The target was the ribosome hibernation promoting factor of Alphaproteobacteria.

Target sequence: MHLSVKGKQLDVGDALRTHVDESLTAIVGKYFGRPIEANVVFSREAHLFKADISVHVGRNILLQSNAEASEPYPAFDTAADKIAKRLRRYKRRLKDHHKGGDNGVDGAVAFETLPATNYILEAEPEDAHMDGHDEDTHDAVPASSGAGQDDSNQHVVIAEMTTAIDTLTVSEAVMRLDLAELPALMFRNRAHGGLNMIYRRQDGNVGWIDPAGSQGAGA

Starting nanobody (VHH), numbered sequentially along its chain: QVQLVETGGGLVQPGGSLRLSCTASGFDFEYYYMNWVRQAPGKGLEWLSGISSETGRTYYVDSVKGRFTISRDNAKNTLYLQMNSLQPDDTAVYFCARIYSPGNIFSLEQSYWGQGTQVTVSS

A model of the two together, with the target as the first chain:
Amino acid sequence: MHLSVKGKQLDVGDALRTHVDESLTAIVGKYFGRPIEANVVFSREAHLFKADISVHVGRNILLQSNAEASEPYPAFDTAADKIAKRLRRYKRRLKDHHKGGDNGVDGAVAFETLPATNYILEAEPEDAHMDGHDEDTHDAVPASSGAGQDDSNQHVVIAEMTTAIDTLTVSEAVMRLDLAELPALMFRNRAHGGLNMIYRRQDGNVGWIDPAGSQGAGA
Amino acid sequence: QVQLVETGGGLVQPGGSLRLSCTASGFDFEYYYMNWVRQAPGKGLEWLSGISSETGRTYYVDSVKGRFTISRDNAKNTLYLQMNSLQPDDTAVYFCARIYSPGNIFSLEQSYWGQGTQVTVSS
Repeated sequence: MHLSVKGKQLDVGDALRTHVDESLTAIVGKYFGRPIEANVVFSREAHLFKADISVHVGRNILLQSNAEASEPYPAFDTAADKIAKRLRRYKRRLKDHHKGGDNGVDGAVAFETLPATNYILEAEPEDAHMDGHDEDTHDAVPASSGAGQDDSNQHVVIAEMTTAIDTLTVSEAVMRLDLAELPALMFRNRAHGGLNMIYRRQDGNVGWIDPAGSQGAGA
Repeated sequence: QVQLVETGGGLVQPGGSLRLSCTASGFDFEYYYMNWVRQAPGKGLEWLSGISSETGRTYYVDSVKGRFTISRDNAKNTLYLQMNSLQPDDTAVYFCARIYSPGNIFSLEQSYWGQGTQVTVSS
């Protein structure tokens, strides 16, 4: 396992680094035999310590968690226990991913990854406006904001990246959302090929948006 | 500690060629999708090309297809970009990157970048 342990404005001693290494090796090693990269960042959050854990296992498995405590060791142990519990919960699905999907049920349909462009937009400049006198006039021209490629005050694109939208079942998508503590995940639904989105609700449940469910596909 | 070091930039005439290299250390290079990204003066970051660890499958933005070739040597922990038919608008700082994009949400701050190498295409 390749491990990086860092402290934001605090020192991480050798004893804590060793504890992190042994704990993550034991937790993740139960489920994966391939090379693992782990990053752990300790930081202060007011009067508490926070541990942020990120574990990459092979090409597509990401585990993330964090926790706060009055001491660094309990902060890490709590975050690591979250990872251990999730790996136990999803053990079956993690084993089944290597079997290449459903061999008999939907063998007529194989969906490729969908390429997509991922943009990062700079924060809206209107939030930086002063409470000036006639600044309200900035909202006068909606038609000009829709004009072609040179709507110069529309968006500032600070990055443009290519990504791929995976084809997943809802169950697999929920697993990925949980393991990595993602706020949202877009995927192509294996059952019908349409784009879906899942997201973490404030009540802790998973929201699921399925346009094909309302479009009345012929299934 | 993850380190990415680019080399091979320089000044070249239009139509010329350059080969960029990126030496990786501090991680198991062979297991990661690797990328080339550039930043032209006064512009944002532009992803150019990527190469899969598992299949060796390559991907390119349309503006460089047929001119640029990404490759990797996992035994040497090295990523390459062969750039042919260079034009003045290819002038930029070129970065080797291991991109962190969980759930297709790209994070500049959690991605790993080299220091970049300057490529200047001018007559």

Every structure and binding outcome described here was computed, and none was measured.

The first step tested Y32F in CDR1, and the predicted effect on binding was favorable. The tyrosine had hydrogen-bonded to target E37 and rested against it. Without the hydroxyl, the ring settled against target I36, as did the neighboring binder residue Y31. Nonpolar contact was probably worth more here than the lost hydrogen bond. Y32F entered the parent sequence, the best design so far and the basis for the next step.

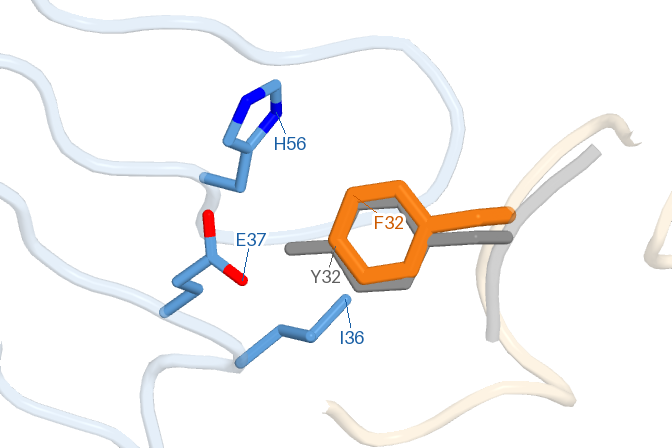
Y32F near target I36, E37 and H56, with the old side chain gray, the new one orange and target residues blue. In every panel, a dashed line is a polar contact in that particular model; the description keeps to bonds found in a majority of the models.

Under Y31W/R98G, predicted affinity fell sharply. Y31 in CDR1 had leaned on target I36, and R98 in CDR3 had formed a salt bridge with target E37. The variant could not be placed reliably on the target. Glycine cannot pair with a carboxylate, and tryptophan may have been too bulky, so either mutation could have been responsible. Neither was kept.

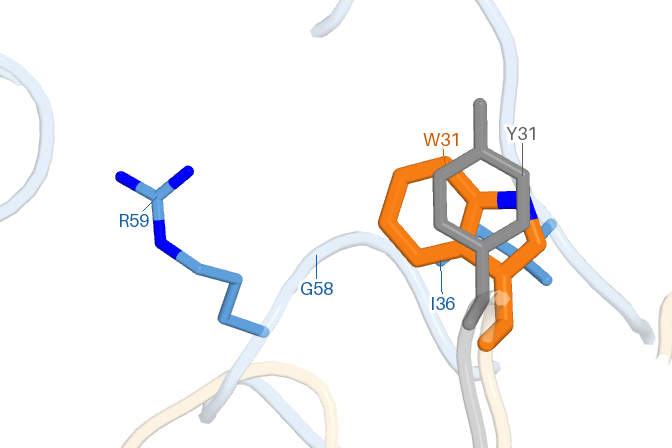
Y31W, overlaid on the parent's pose, with target I36, G58 and R59.

Next came I99G in CDR3, and computed affinity worsened greatly. The isoleucine had lain against target M161, a natural pairing of two hydrophobic side chains, and without it no dependable binding mode emerged. Glycine probably both removed that packing and loosened the loop. I99 stayed.

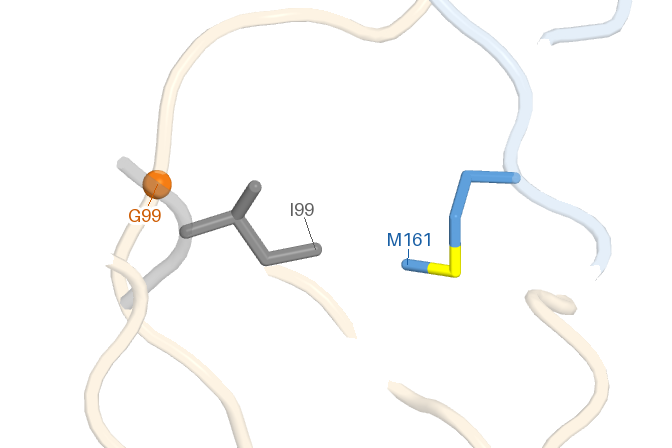
I99G, overlaid on the parent's pose, with target M161.

The Y59L/N104D variant was predicted to perform far worse than the parent sequence. Binder Y59 in CDR2 had only grazed target T113. N104 in CDR3 had been much more involved, with a backbone hydrogen bond to target N118 and further hydrogen bonds to target T163 and the backbone of A164. The variant's position on the target was uncertain. Aspartate adds a charge and lacks asparagine's donor group, which is a plausible cause, although Y59L may have contributed. Both were discarded.

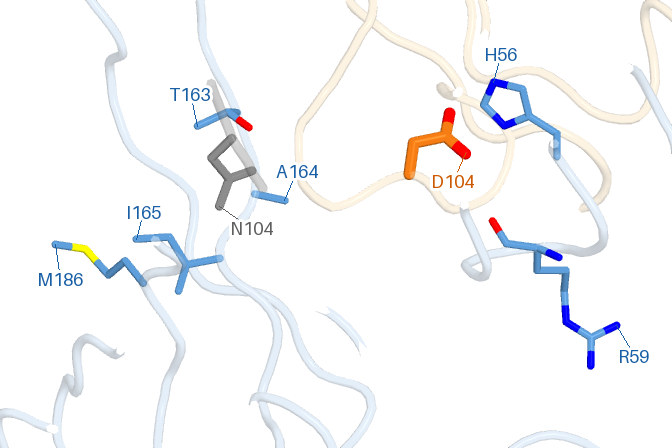
N104D, overlaid on the parent's pose, with target residues including T163, A164 and M186.

The predicted effect of E54N/Y112W was much weaker binding. Binder E54 in CDR2 had lain against target R59 and formed a salt bridge with it, while binder Y112 in CDR3 had scarcely reached target N39. No convincing complex was obtained. The loss of the charge pair or the bulk of the indole could explain this, and the parent sequence stood.

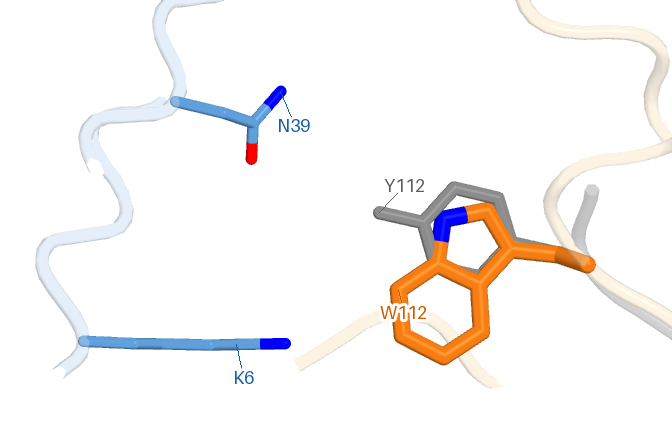
Y112W, overlaid on the parent's pose, with target K6 and N39.

E54Q/T55F in CDR2 was evaluated next, and the prediction was strongly unfavorable. Glutamine kept the shape of E54 but lacked the charge that had complemented target R59, and binder T55 had made no consistent contact. Again the binder found no reliable placement. This step and the previous one suggested that the salt bridge mattered, but neither changed position 54 alone. The pair was dropped.

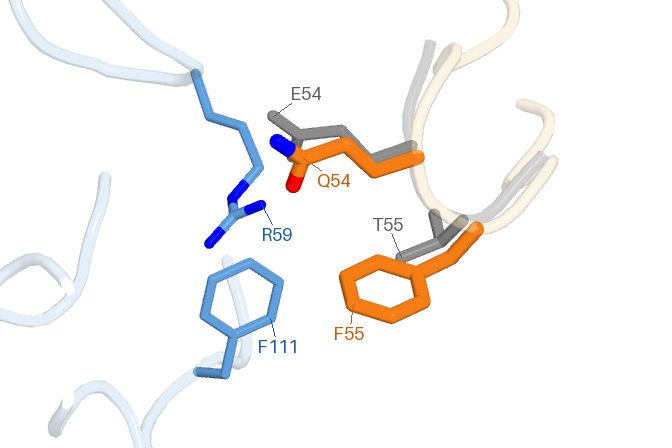
E54Q/T55F, overlaid on the parent's pose, with target R59 and F111.

With S52D/S53G, also in CDR2, modelled affinity rose. Neither position touched the target consistently before or after, so the contacts did not explain the gain. An added negative charge in the vicinity of target R59, or an easier turn through glycine, were possibilities only. Both mutations joined the parent sequence.

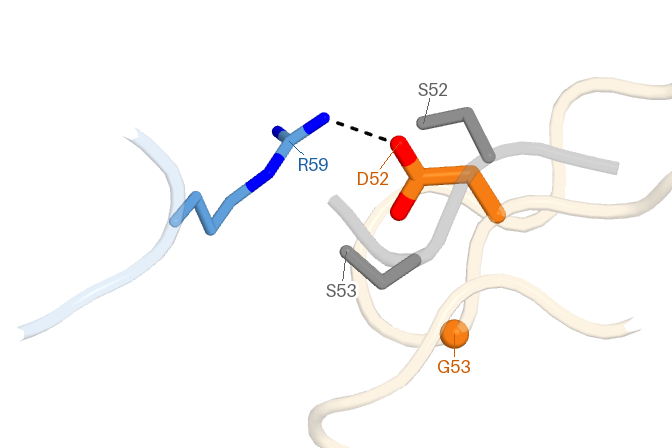
S52D/S53G with target R59.

The following step was F32Y/G103S, and predicted affinity worsened greatly. In the parent sequence, F32 now packed against target I36, E37 and H56, whereas tyrosine only brushed E37, H56 and G58. In CDR3, G103 had lightly touched target L182, A184 and L185, and serine pressed against L182.

The whole binder shifted. Its Y31 moved from target I36 to P35, its Y100 lost a hydrogen bond to target Q64, and its N104 traded a hydrogen bond with target T163 for one with the backbone of M186. Restoring the hydroxyl probably hurt, given the first step, but the serine's share could not be separated. Neither mutation was retained.

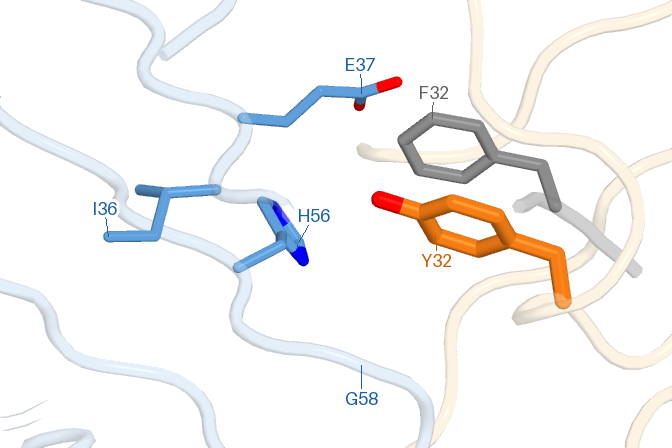
F32Y with target I36, E37, H56 and G58.

The F106I variant, altered in CDR3, performed better than the parent sequence in the predictions. Phenylalanine had contacted target I120 and M161, and isoleucine contacted N118 and M161, while binder L108 took over I120. Binder N104 gave up its hydrogen bond to target T163 but packed against target M186 and bonded to its backbone. The smaller, still hydrophobic side chain apparently let the loop seat itself better. F106I was carried forward.

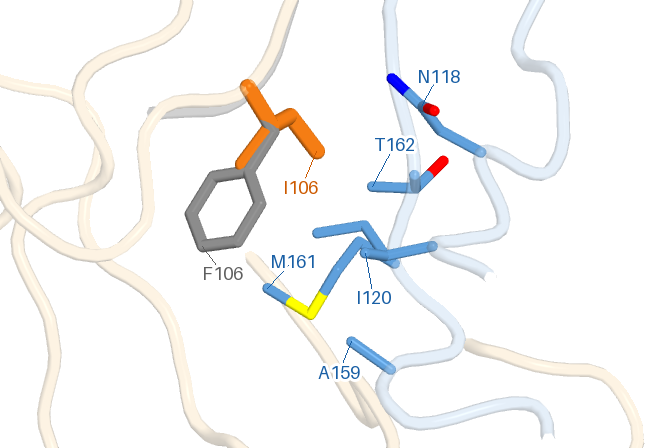
F106I with target N118, I120, A159, M161 and T162.

L108P/S111V in CDR3 was predicted to make binding far weaker. L108 had covered target I120, binder S111 had lacked a regular partner, and the variant had no well-defined position on the target. Proline both shortens the hydrophobic reach and constrains the backbone, which made it the likelier cause, though it was not tested alone. The parent sequence was unchanged.

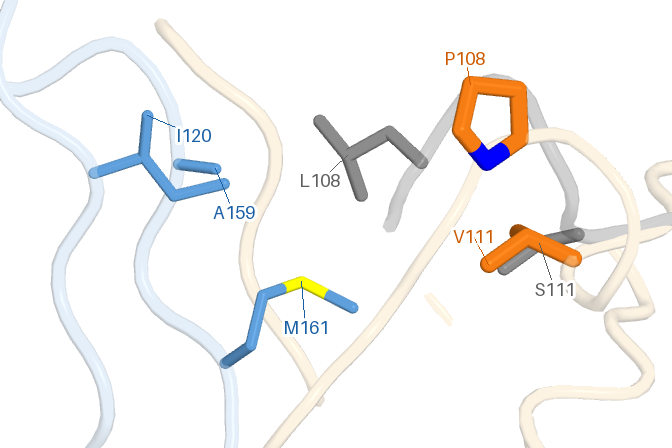
L108P/S111V, overlaid on the parent's pose, with target I120, A159 and M161.

When G26H/I106S was assessed, the computed verdict was strongly unfavorable. G26 in CDR1 had just reached target H2, whereas binder I106 had nestled against target N118 and M161. No trustworthy arrangement of the complex emerged. A small polar serine would cover methionine poorly, although an effect of the new histidine could not be excluded. Both mutations were set aside.

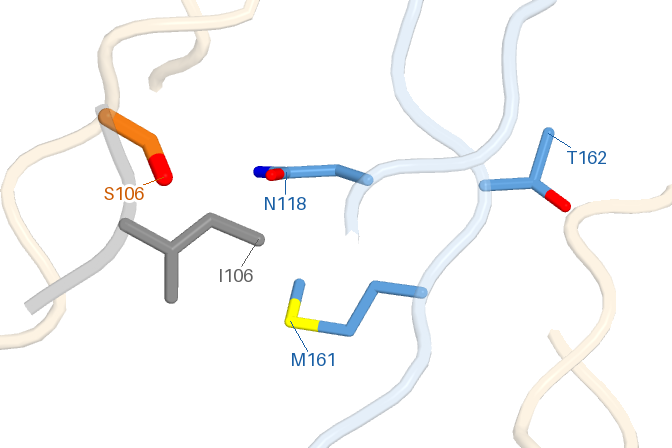
I106S with target N118, M161 and T162.

Under G103Q alone, predicted affinity dropped steeply. Glycine had skimmed target T163, L182 and L185, and glutamine packed against target R176, L182 and L185. Closer contact therefore did not mean a better design. A polar amide may have been costly to bury beside leucines, or the loop may have needed backbone angles that glycine adopts most easily. Either reading also fitted the earlier variant containing G103S, and G103 remained.

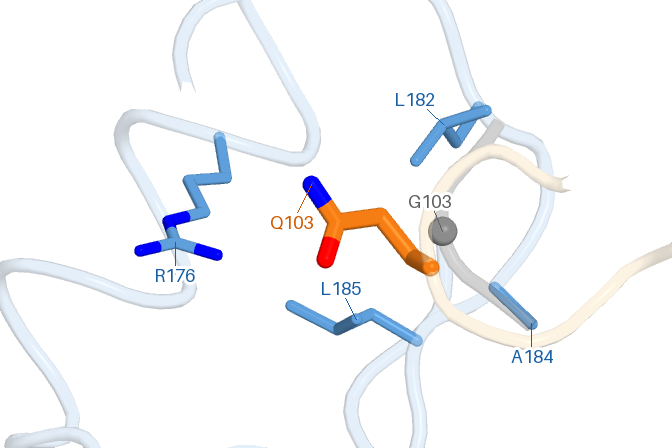
G103Q with target R176, L182, A184 and L185.

Then came G26Q, and computed affinity was roughly maintained. Glycine's glancing contact with target H2 became a backbone hydrogen bond. Such a bond may add little when it merely replaces one to water. The mutation was not adopted.

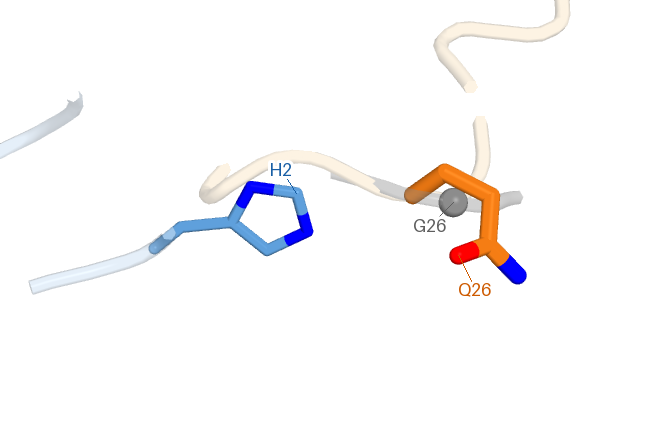
G26Q with target H2.

The G26N variant was predicted to perform on par with the parent sequence. Asparagine likewise replaced the faint contact with a backbone hydrogen bond to target H2. The position appeared to tolerate an amide of either length without benefit, so G26 was kept.

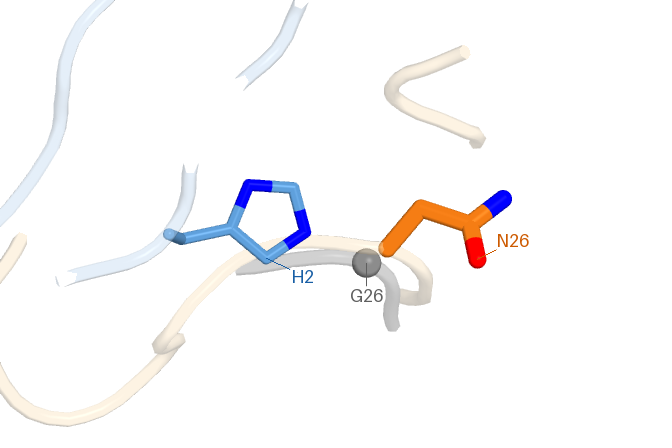
G26N with target H2.

The predicted effect of F32Q was weaker binding. Glutamine hydrogen-bonded to target E37 but lost the ring's packing against target I36, E37 and H56. Tyrosine and glutamine could each bond to E37, yet both ranked below phenylalanine, which suggested that this patch preferred a nonpolar ring. F32 stayed.

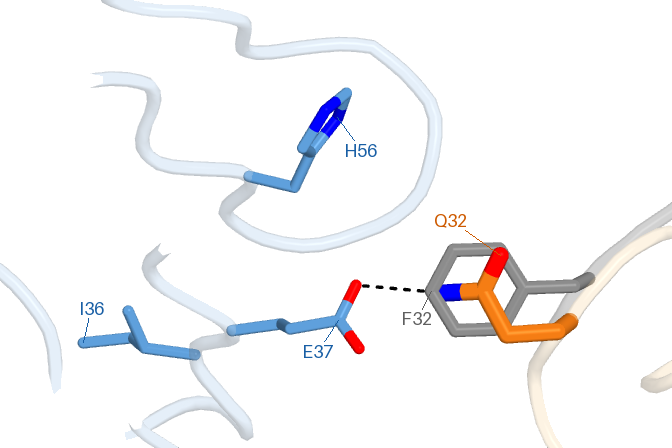
F32Q with target I36, E37 and H56.

The best design overall carried Y32F/S52D/S53G/F106I. It ranked far above the starting nanobody in the predictions, and its interface was modelled with confidence.

Final sequence: QVQLVETGGGLVQPGGSLRLSCTASGFDFEYFYMNWVRQAPGKGLEWLSGIDGETGRTYYVDSVKGRFTISRDNAKNTLYLQMNSLQPDDTAVYFCARIYSPGNIISLEQSYWGQGTQVTVSS

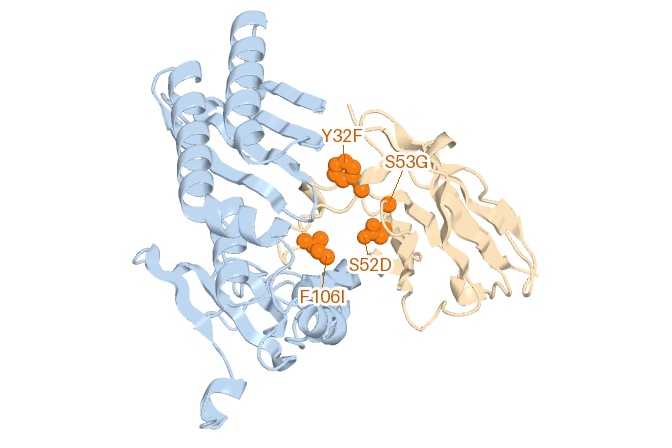
The final complex, with the target pale blue, the binder pale orange and the side chains that differ from the start as orange spheres.

Taken together, the predictions favored a binder that paired with a target strand and surrounded target M161 with hydrophobic side chains. Binder framework residues L45 and W47, never mutated here, made backbone hydrogen bonds along the strand bearing target I158 and E160. Binder V37, W47, I99 and I106 gathered around M161, with L108 on target I120. Isoleucine was preferred to glycine at 99 and to phenylalanine at 106. Elsewhere the models favored phenylalanine at binder position 32, glycine at 103, and the D52/G53 pair.

The favored designs also kept their polar partners: binder R98 for target E37, binder E54 for target R59, and the amide of binder N104 for the target backbone at A164 and M186. These were tested only in double mutants, and the E54 salt bridge was not among the final model's main contacts. Binder Y100, against target L62 and Q64, and binder R57, paired with target E112, also belonged to that interface but were never varied.

The predictions argued against polar groups at binder position 32, added bulk at 103 and loss of the side chain at 99. Less certainly, they argued against serine at 106, proline at 108 and changes of charge at 54, 98 or 104. Position 26 accepted glutamine or asparagine but gained nothing from either.